# Interface mutations in a minibinder against enterobactin synthase component D

The binder covers a chemically mixed surface on enterobactin synthase component D from Hyphomicrobiales. An arginine-rich edge borders an acidic centre, beyond which lie patches of aromatic and aliphatic side chains. The 90-residue minibinder meets this surface mainly with helices 1, 2 and 5 and its C-terminal tail.

Target sequence: MLLANLFDPAVAVSEAVLPHRIGMLYPEERAAIAGAVYRRRLEFSTGRACARQAMDALGLPAAAIPVSADRTPIWPEGITGSISHSVTRCAAAVARHSDGITAIGLDIEETSPLEEVFAEEICTIREREWLAHRPAGERGLLLKVIFCAKESAYKCQYPITKSIFDFDVLRIELDLPEKRFSAYFEADVLPFRHGDRLDGRIRFFEDHIAAGAMLR

Starting binder sequence: MKELRKIEEEIEDIIFNNFTRKELLEFILFIHEFFENKDDGKVVKETLEEIKESFSSKGAEKIFELLIKLNPEERKEFIKVLLREYRMLI

Here is the predicted structure of the unmutated complex.
Amino acid sequence: MLLANLFDPAVAVSEAVLPHRIGMLYPEERAAIAGAVYRRRLEFSTGRACARQAMDALGLPAAAIPVSADRTPIWPEGITGSISHSVTRCAAAVARHSDGITAIGLDIEETSPLEEVFAEEICTIREREWLAHRPAGERGLLLKVIFCAKESAYKCQYPITKSIFDFDVLRIELDLPEKRFSAYFEADVLPFRHGDRLDGRIRFFEDHIAAGAMLR
Amino acid sequence: MKELRKIEEEIEDIIFNNFTRKELLEFILFIHEFFENKDDGKVVKETLEEIKESFSSKGAEKIFELLIKLNPEERKEFIKVLLREYRMLI
């Protein structure tokens, strides 16, 4: 499973292959994507289904997960979660605040490498220097891993800070042997301060990368 | 960056309704690569035709049409706007 061991055991995860048909949505969920093209409605409904399956694994009742004004999911009271999509998959992670989990962030990506020139858009100077010392054939995949880790960390912090910022505000340090990463704030994003850290895990499985960030 | 700010709300609606998350990333990578390798109005017209063929999406066409109204520096900042939208697309 792609999400295996991506989080602590208190976090429930769910993943699915994208189906051919739009799944069940609550009225307010359906209203949010009523103007969307079929492909978008399919991915949206599959993500909500994964989230509800993860909630069920925690013993939580099914509930609508509406779209907020800032376009993030509105989780049931006492719950934090994260939803992510790739071309062929949807994934969700959920946890209870009562289990000591303040926030989680999840991102899944295909292993197809990113073009190295894209590093100018998504990397800090230190990350670009780190990539430059890696074998040339690994750099595109490692850039994708940094991207995935940044997305997971960004989603983890967003419910706390409500701040939208560029990719170079978080700096990723990878520990590939241990399948972990740290995301450092390169500026104050209150309540986080410059130098503060979020921790996460990375998993490679088949043609996918998964990154999971967690804040207790 | 005043012109870019005027169109950001329009971009948000187009993206939310017309792209899957993967499609948006592919579009961003496509646009980024073309602007890194191209530099004039002829290239812009050729890129629009390629977008029509590659993405089969009125959303992609609309975003590109907004993009060509921007000066070269605003176009580089536009990539950052699209990446922020990618972060918010669930």
């Amino acid at each position: 499973m792609l999400l295996a061991n991506l989080f602590d055991p208190a976090v429930a995860v769910s993943e699915a292959v994208l189906p051919h048909r739009i799944g069940m949505l609550y009225p307010e969920e359906r209203a949010a994507i009523a103007g969307a093209v079929y492909r978008r409605r399919l991915e949206f409904s599959t993500g909500r289904a994964c989230a509800r399956q993860a909630m069920d694994a925690l013993g939580l009742p099914a509930a609508a997960i509406p779209v907020s004004a800032d376009r993030t999911p509105i989780w049931p009271e006492g719950i934090t979660g994260s939803i992510s999509h790739s071309v062929t998959r949807c994934a969700a992670a959920v946890a209870r605040h009562s289990d000591g989990i303040t926030a989680i962030g999840l991102d899944i990506e295909e292993t197809s490498p990113l073009e190295e020139v894209f590093a100018e858009e998504i990397c800090t100077i230190r990350e670009r220097e780190w990539l430059a010392h890696r074998p040339a054939g690994e750099r595109g995949l490692l850039l994708k891993v940094i991207f995935c880790a940044k997305e997971s960390a960004y989603k983890c912090q967003y419910p706390i800070t409500k701040s939208i910022f560029d990719f170079d505000v978080l700096r990723i340090e990878l520990d590939l042997p241990e399948k972990r990463f740290s995301a450092y704030f390169e500026a104050d994003v209150l309540p986080f301060r410059h130098g503060d850290r979020l921790d996460g895990r990375i998993r490679f499985f088949e043609d996918h990368i998964a990154a999971g960030a967690m804040l207790r | 960056m005043k012109e870019l700010r005027k169109i950001e709300e329009e971009i948000e609606d187009i993206i939310f309704n017309n792209f899957t998350r993967k499609e948006l990333l592919e579009f961003i990578l496509f646009i980024h690569e073309f602007f890194e390798n191209k530099d004039d109005g002829k290239v812009v017209k050729e890129t629009l035709e390629e977008i029509k063929e590659s993405f089969s999406s009125k959303g992609a066409e609309k975003i590109f049409e907004l993009l060509i109204k921007l000066n070269p520096e605003e176009r580089k900042e536009f990539i950052k706007v699209l990446l922020r939208e990618y972060r918010m697309l669930i």

All structures and outcomes are computed rather than measured, with binding predicted from a model's score for the interface. Each mutant is made from, and compared with, the best design so far, called the reference. Mutations are always in the binder.

## The hydrophobic patch and the basic edge

Leu29→Gly, Ile79→Ser and Lys80→Arg give a mutant that is inferior by the score to the starting design. In helix 2, Leu29 rests against target Leu114 and Phe118, whereas glycine only grazes Phe118. In helix 5, Ser79 gives up most of the packing on target Glu121, and Arg80 has no stable partner. Lost nonpolar contact and glycine's low helix propensity are plausible causes.

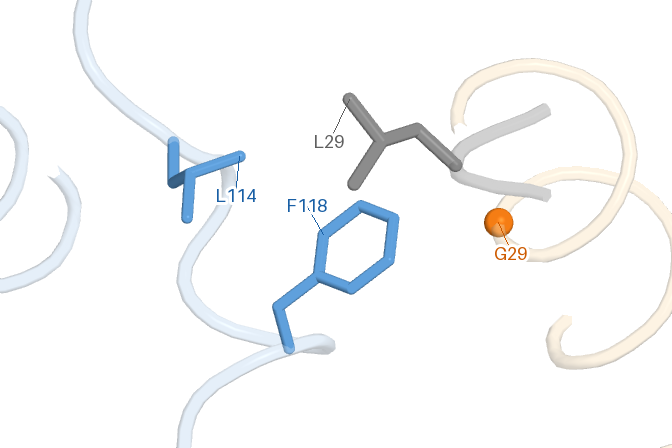
Leu29→Gly beside target Leu114 and Phe118, with the old side chain in gray, the new one in orange and target residues in blue. Dashes in these pictures mark polar contacts in a single prediction; only those that persist from model to model count as bonds in the text.

The combination of Phe16→Tyr, Phe19→Gln and Glu23→Tyr is predicted to be strongly deleterious. In the reference, Phe16 of helix 1 lies against target Ile33 and Arg71, Glu23 of helix 2 pairs with target Arg39, and loop residue Phe19 makes only marginal contact. The mutant cannot be placed reliably on the target, so its contacts offer no explanation.

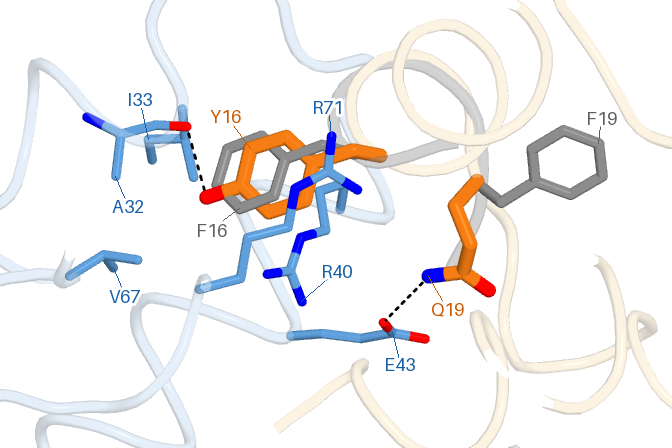
Phe16→Tyr and Phe19→Gln, with target Ile33, Arg40, Glu43 and Arg71.

Together, Glu36→Leu, Leu89→Ala and Ile90→Met are predicted to be neutral and are not retained. Leu36 removes a negative charge near target Glu120 and touches target Val117. In the tail, however, Ala89 loses its packing on target Arg40, and Met90 loses a backbone hydrogen bond to the same arginine. Gains and losses may cancel.

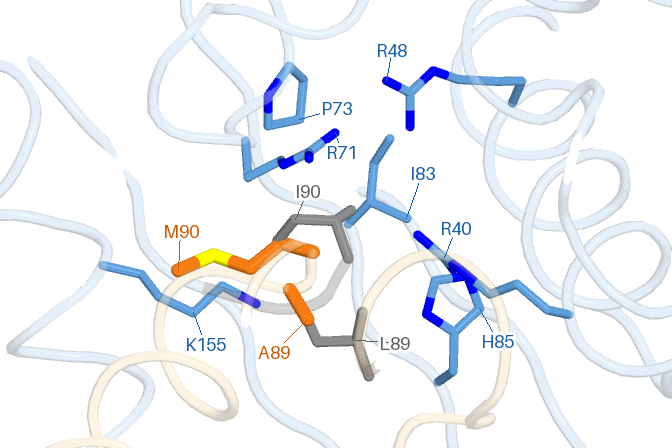
Ile90→Met and Leu89→Ala, with target Arg40, Pro73, Ile83 and Lys155.

With Phe19→Glu, Leu25→Ser and Glu36→Tyr, the binder is far inferior by the score. No dependable model of the complex emerges. The substitutions remove the helix 2 leucine that meets target Phe147 and again make position 19 polar. Since Phe19 hardly reaches the target, it may support the binder's own fold, although neither mutant isolates it.

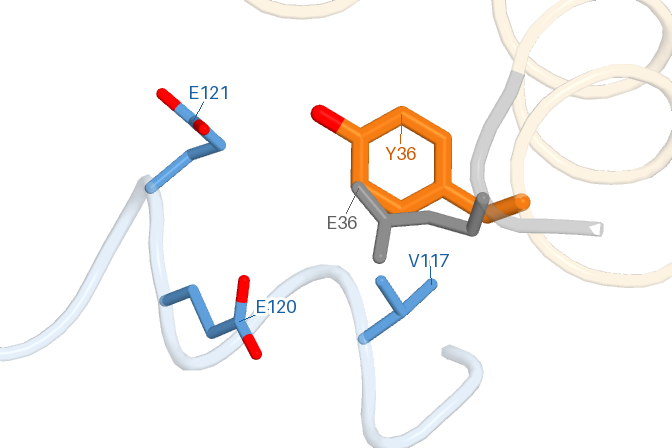
Glu36→Tyr near target Val117, Glu120 and Glu121.

Asn17→His, Asn18→His and Leu89→Tyr leave the score essentially unchanged, and the starting design remains the reference. At the end of helix 1, His17 keeps the main-chain hydrogen bond with target Val37 but loses the bond to target Ala36. His18 trades a backbone bond to target Arg39 for packing on Val37, while Tyr89 adds a hydrogen bond to target Arg40. These exchanges appear roughly equivalent.

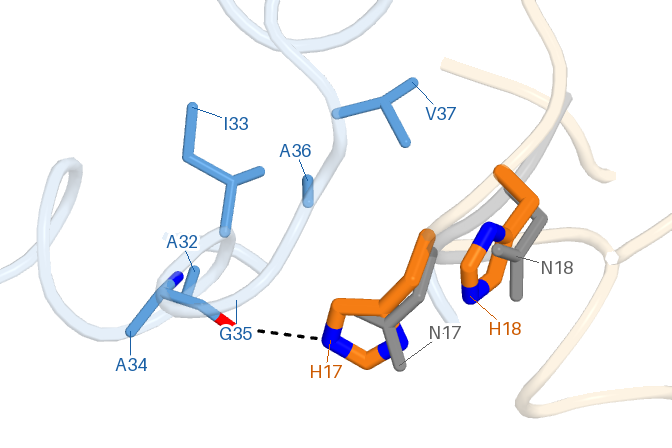
Asn17→His and Asn18→His along target Gly35, Ala36 and Val37.

## The acidic centre and its flanks

Asn17→Tyr, Arg87→Ser and Ile90→Val are jointly predicted to be beneficial, and all three enter the reference. Tyr17 lies on target Ile33 and Ala36 and hydrogen-bonds to the backbone of target Ala32. Ser87 replaces a salt bridge to target Glu151 with a hydrogen bond, and binder Arg84 takes over the former contacts of Arg87. Val90 preserves those of isoleucine. The gain may come from the aromatic ring, the rearrangement on helix 5, or both.

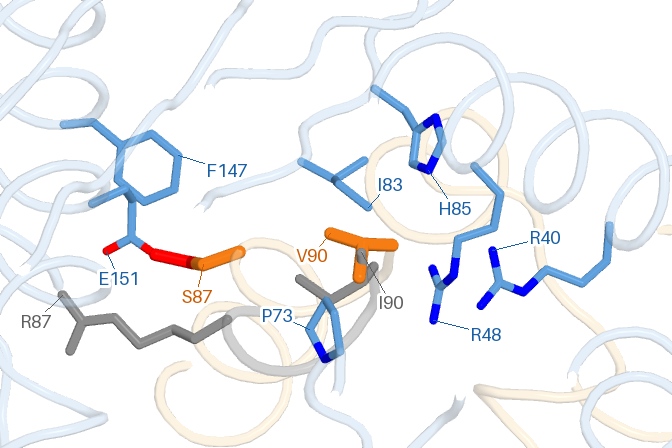
Ile90→Val and Arg87→Ser, with target Arg40, Pro73, Ile83 and Glu151.

Against this reference, the mutant carrying Arg21→Trp and Ser56→Gly is far inferior by the score. Arg21, at the start of helix 2, forms salt bridges with target Asp107 and Glu109 and hydrogen bonds to the target backbone at His85 and Ile108. Tryptophan loses these and leans on target Ser86, while Gly56 removes a loop hydrogen bond to target Arg39. Taking a cation out of the acidic centre is probably the larger cost.

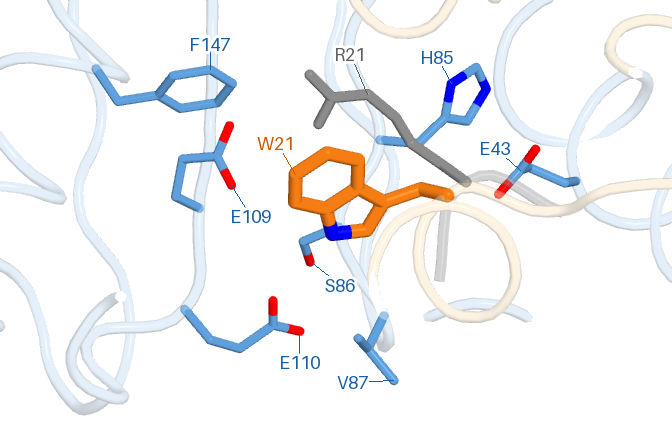
Arg21→Trp among target Glu43, His85, Ser86 and Glu109.

For Phe16→Tyr, Tyr86→His and Met88→Phe, the predicted effect is deleterious. Tyr16 loses phenylalanine's contact with target Val67. On helix 5, the shorter His86 hydrogen-bonds to target Glu151 instead of Glu109. Phe88 extends its packing to target Thr72 and Ile164, but any benefit from this wider contact does not rescue the combination.

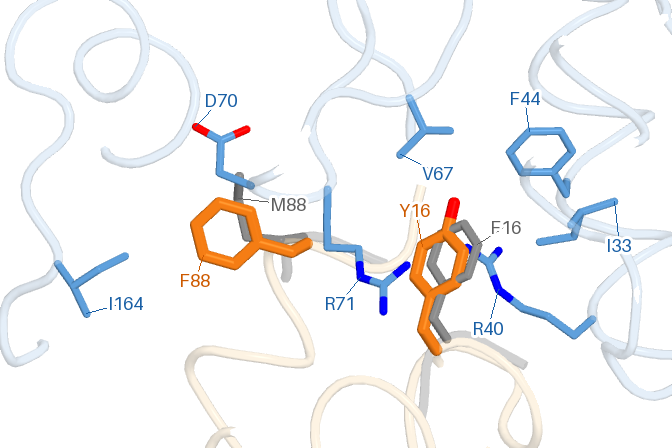
Phe16→Tyr and Met88→Phe, with target Ile33, Val67, Arg71 and Ile164.

Pairing Tyr17→His with Arg84→Tyr makes the design inferior by the score. His17 has no persistent target contact. Tyr84 merely brushes target Asp166, whereas arginine bridges to target Glu151 and lies against Tyr154 and Phe167. The binder also docks differently, so these losses could be either causes or consequences of the shift.

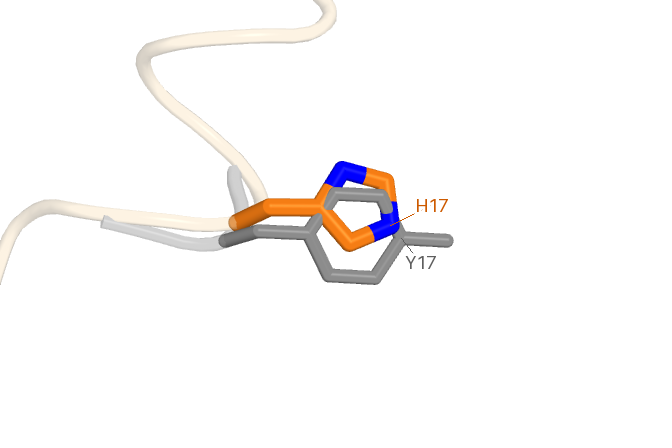
Tyr17→His, with the old binder superposed on the new pose and no target residue near enough to draw.

Glu23→Trp with Glu36→Asp is predicted to be deleterious. Tryptophan still lies against target Arg39 but cannot reproduce the glutamate's salt bridge, and binder Ser56 also loses its bond to that arginine. Asp36 gives up only a faint contact with target Val117, which suggests that charge pairing at position 23 is the more important loss.

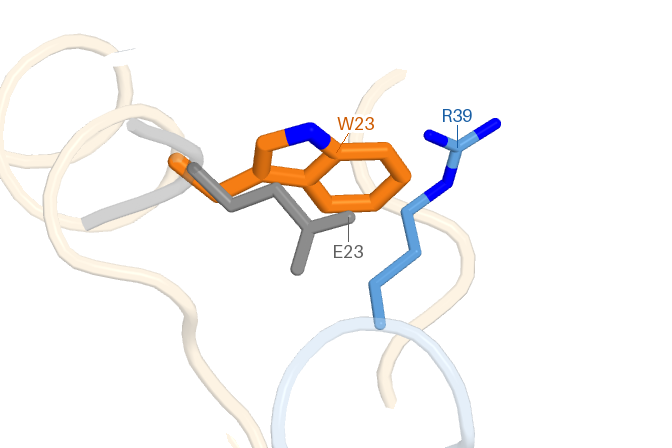
Glu23→Trp beside target Arg39.

The mutant bearing Glu12→Trp, Ser87→Pro and Leu89→Phe is inferior by the score. Trp12 in helix 1 keeps contact with target Arg71 but forfeits the salt bridge. Pro87 exchanges the hydrogen bond to target Glu151 for a backbone bond to target Lys155 and, lacking an amide hydrogen, may strain the end of helix 5. Phe89 meets target Arg40 much as leucine does.

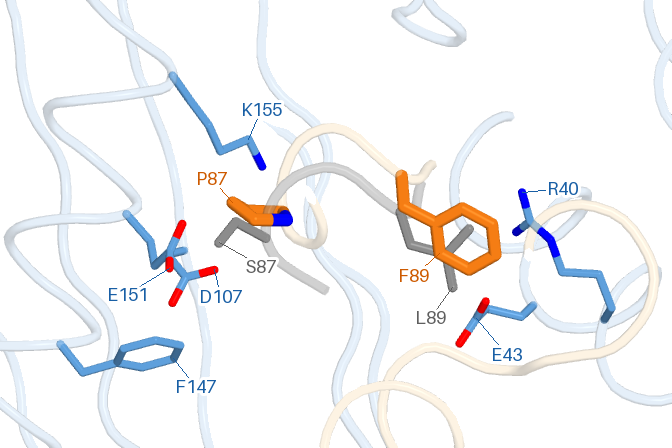
Ser87→Pro and Leu89→Phe, with target Arg40, Glu151 and Lys155.

Introducing Phe16→His, Arg84→Leu and Tyr86→Asn is predicted to be deleterious. His16 hydrogen-bonds to target Arg71 but leaves the nonpolar Ile33 and Val67. Leu84 retains packing on target Tyr154 without the salt bridge to Glu151, and Asn86 no longer reaches target Glu109 or Phe147. Losing two large rings and a positive charge could account for the result.

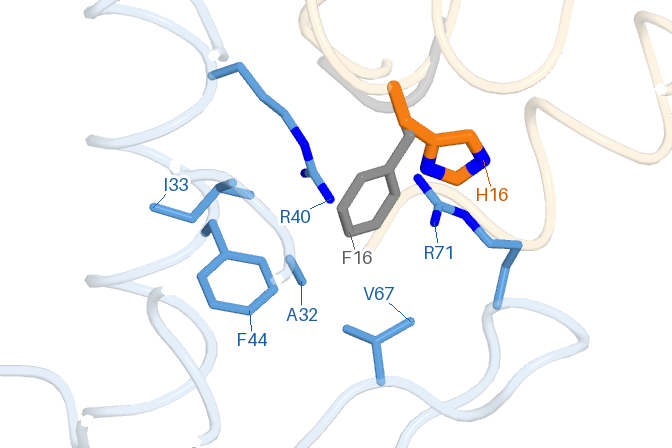
Phe16→His, with target Ile33, Val67 and Arg71.

Phe16→Tyr, Arg21→Glu and Ile28→Phe yield a mutant that is far inferior by the score. Glu21 still hydrogen-bonds to target His85, but it places a carboxylate near target Glu43 and Asp107 and loses the arginine's salt bridges. Tyr16 again loses target Val67, while Phe28 in helix 2 adds contact with target Glu121. Given the similar outcome with Trp21, the charge reversal is the likeliest cause.

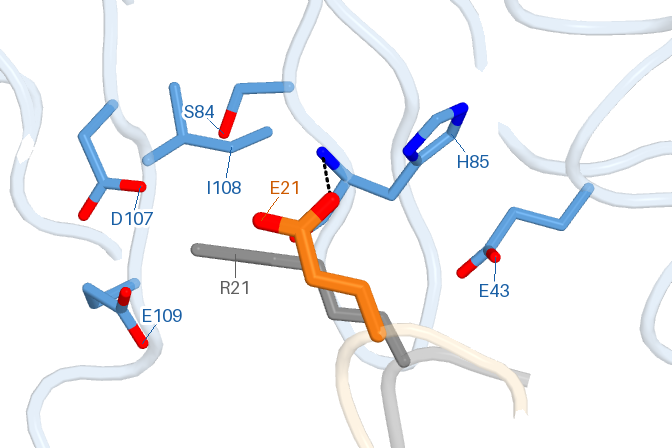
Arg21→Glu among target Glu43, His85, Asp107 and Glu109.

## The surfaces facing helix 1 and the C-terminal region

Asp13→Tyr and Val90→Leu are together predicted to be deleterious. Tyr13 in helix 1 loses the salt bridge to target Arg71 and finds no other partner, although binder Glu85 now pairs with that arginine. Leu90 keeps target Pro73 but loses both Ile83 and the backbone bond to Arg40. Valine and isoleucine can each make all of these contacts, suggesting that a β-branched residue fits better.

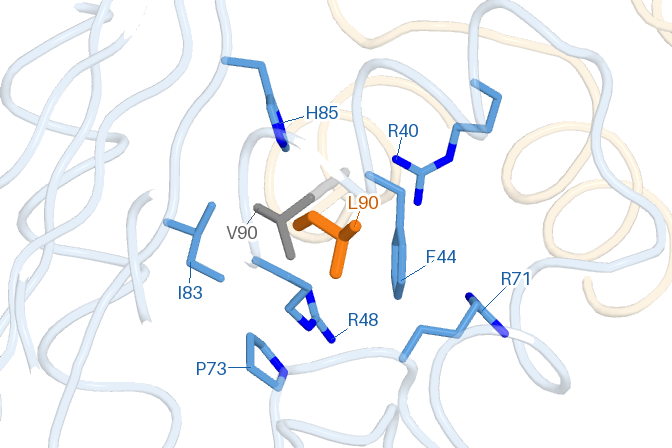
Val90→Leu, with target Arg40, Pro73 and Ile83.

The mutant combining Phe16→Trp and Arg84→Lys is superior by the score and becomes the reference. The indole keeps phenylalanine's contacts, extends to target Phe44 and hydrogen-bonds to the backbone of target Ala32. Lys84 lies on target Ile164 and pairs with Asp166, while binder Arg21 regains a salt bridge to target Glu151. Fuller packing and redistributed charge pairs may both contribute, and their effects cannot be separated.

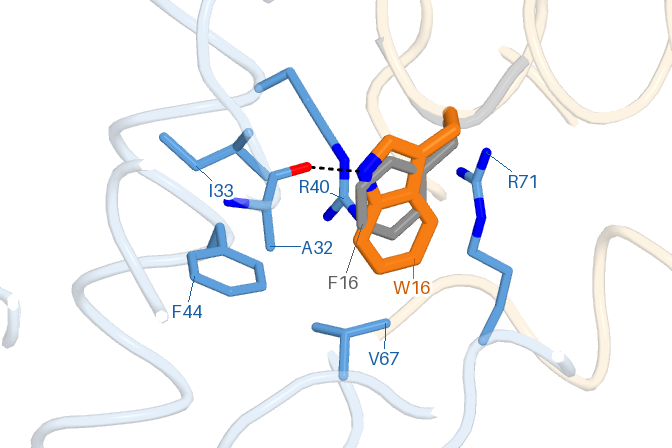
Phe16→Trp among target Ala32, Ile33, Phe44, Val67 and Arg71.

On this background, Tyr86→His and Met88→Phe are predicted to be strongly deleterious. His86 again gives up target Glu109 and bonds to Glu151, while Phe88 adds contacts with target Tyr154 and Lys155. Binder helix 2 meanwhile loses some packing on target Leu114, Val117 and Phe118. The changes on helix 5 may therefore disturb how the neighbouring helix sits.

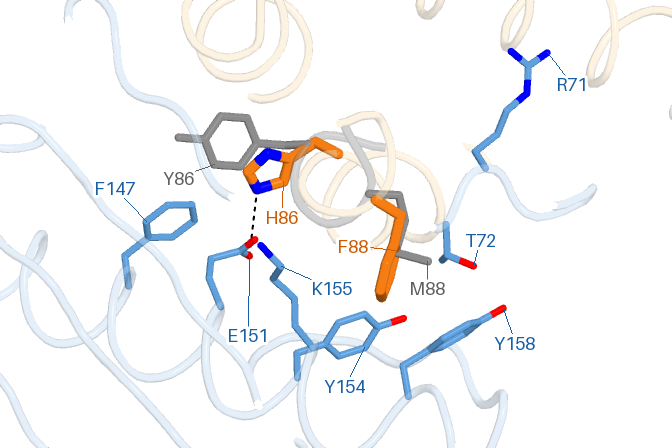
Met88→Phe and Tyr86→His, with target Thr72, Phe147, Glu151, Tyr154 and Tyr158.

Trp16→Tyr with Met88→Phe is inferior by the score. Tyr16 loses the hydrogen bond to target Ala32 and the packing on Ile33, Phe44 and Val67, whereas Phe88 adds target Tyr154. A poorer fit at position 16 is a reasonable explanation, but Phe88 appears only in inferior mutants and may share responsibility.

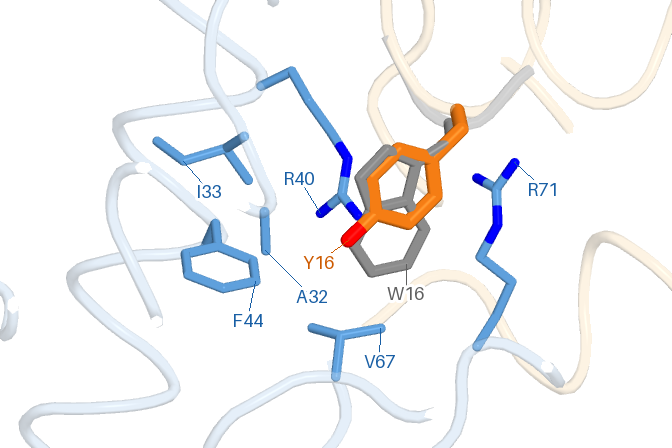
Trp16→Tyr, with target Ala32, Ile33, Phe44 and Val67.

## The interface as a whole

The best design carries Phe16→Trp, Asn17→Tyr, Arg84→Lys, Arg87→Ser and Ile90→Val. It is far superior to the starting design by the score, and its interface is predicted with confidence.

Final binder sequence: MKELRKIEEEIEDIIWYNFTRKELLEFILFIHEFFENKDDGKVVKETLEEIKESFSSKGAEKIFELLIKLNPEERKEFIKVLLKEYSMLV

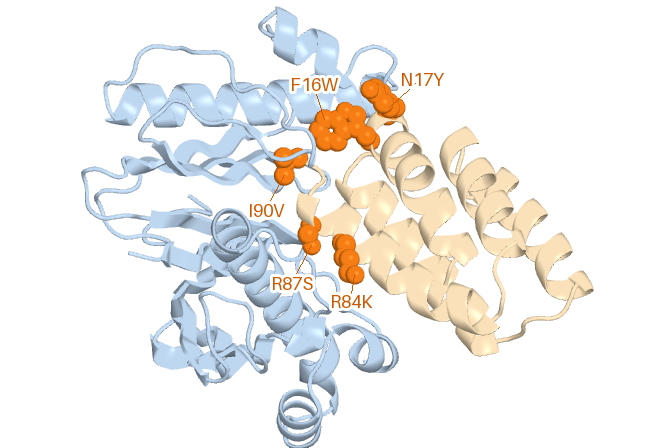
The final complex, with the target in pale blue, the binder in pale orange and side chains that differ from the start as orange spheres.

Because every mutant combines mutations, preferences at single positions are inferences. At the acidic centre, the predictions favor arginine at binder position 21, paired with target Asp107, Glu109 and Glu151, and tyrosine at 86, spanning target Glu109 and Phe147. At the basic edge, they favor carboxylates at 12, 13 and 23, facing target Arg71 and Arg39. Nearby, large aromatics suit the surface around target Ile33, with tryptophan at 16 and tyrosine at 17.

Elsewhere, the favored binder keeps aliphatic side chains at 25, 28 and 29 against target Phe147, Phe118 and Leu114. It has a cation at 84, a small polar residue at 87, methionine at 88 and a β-branched residue at 90. The predictions weigh most heavily against replacing Arg21, against combinations that make Phe19 polar, and against pairing His86 with Phe88. They also disfavor tyrosine or histidine at 16, glycine or proline in the contact helices, and aromatic rings in place of salt-bridging residues.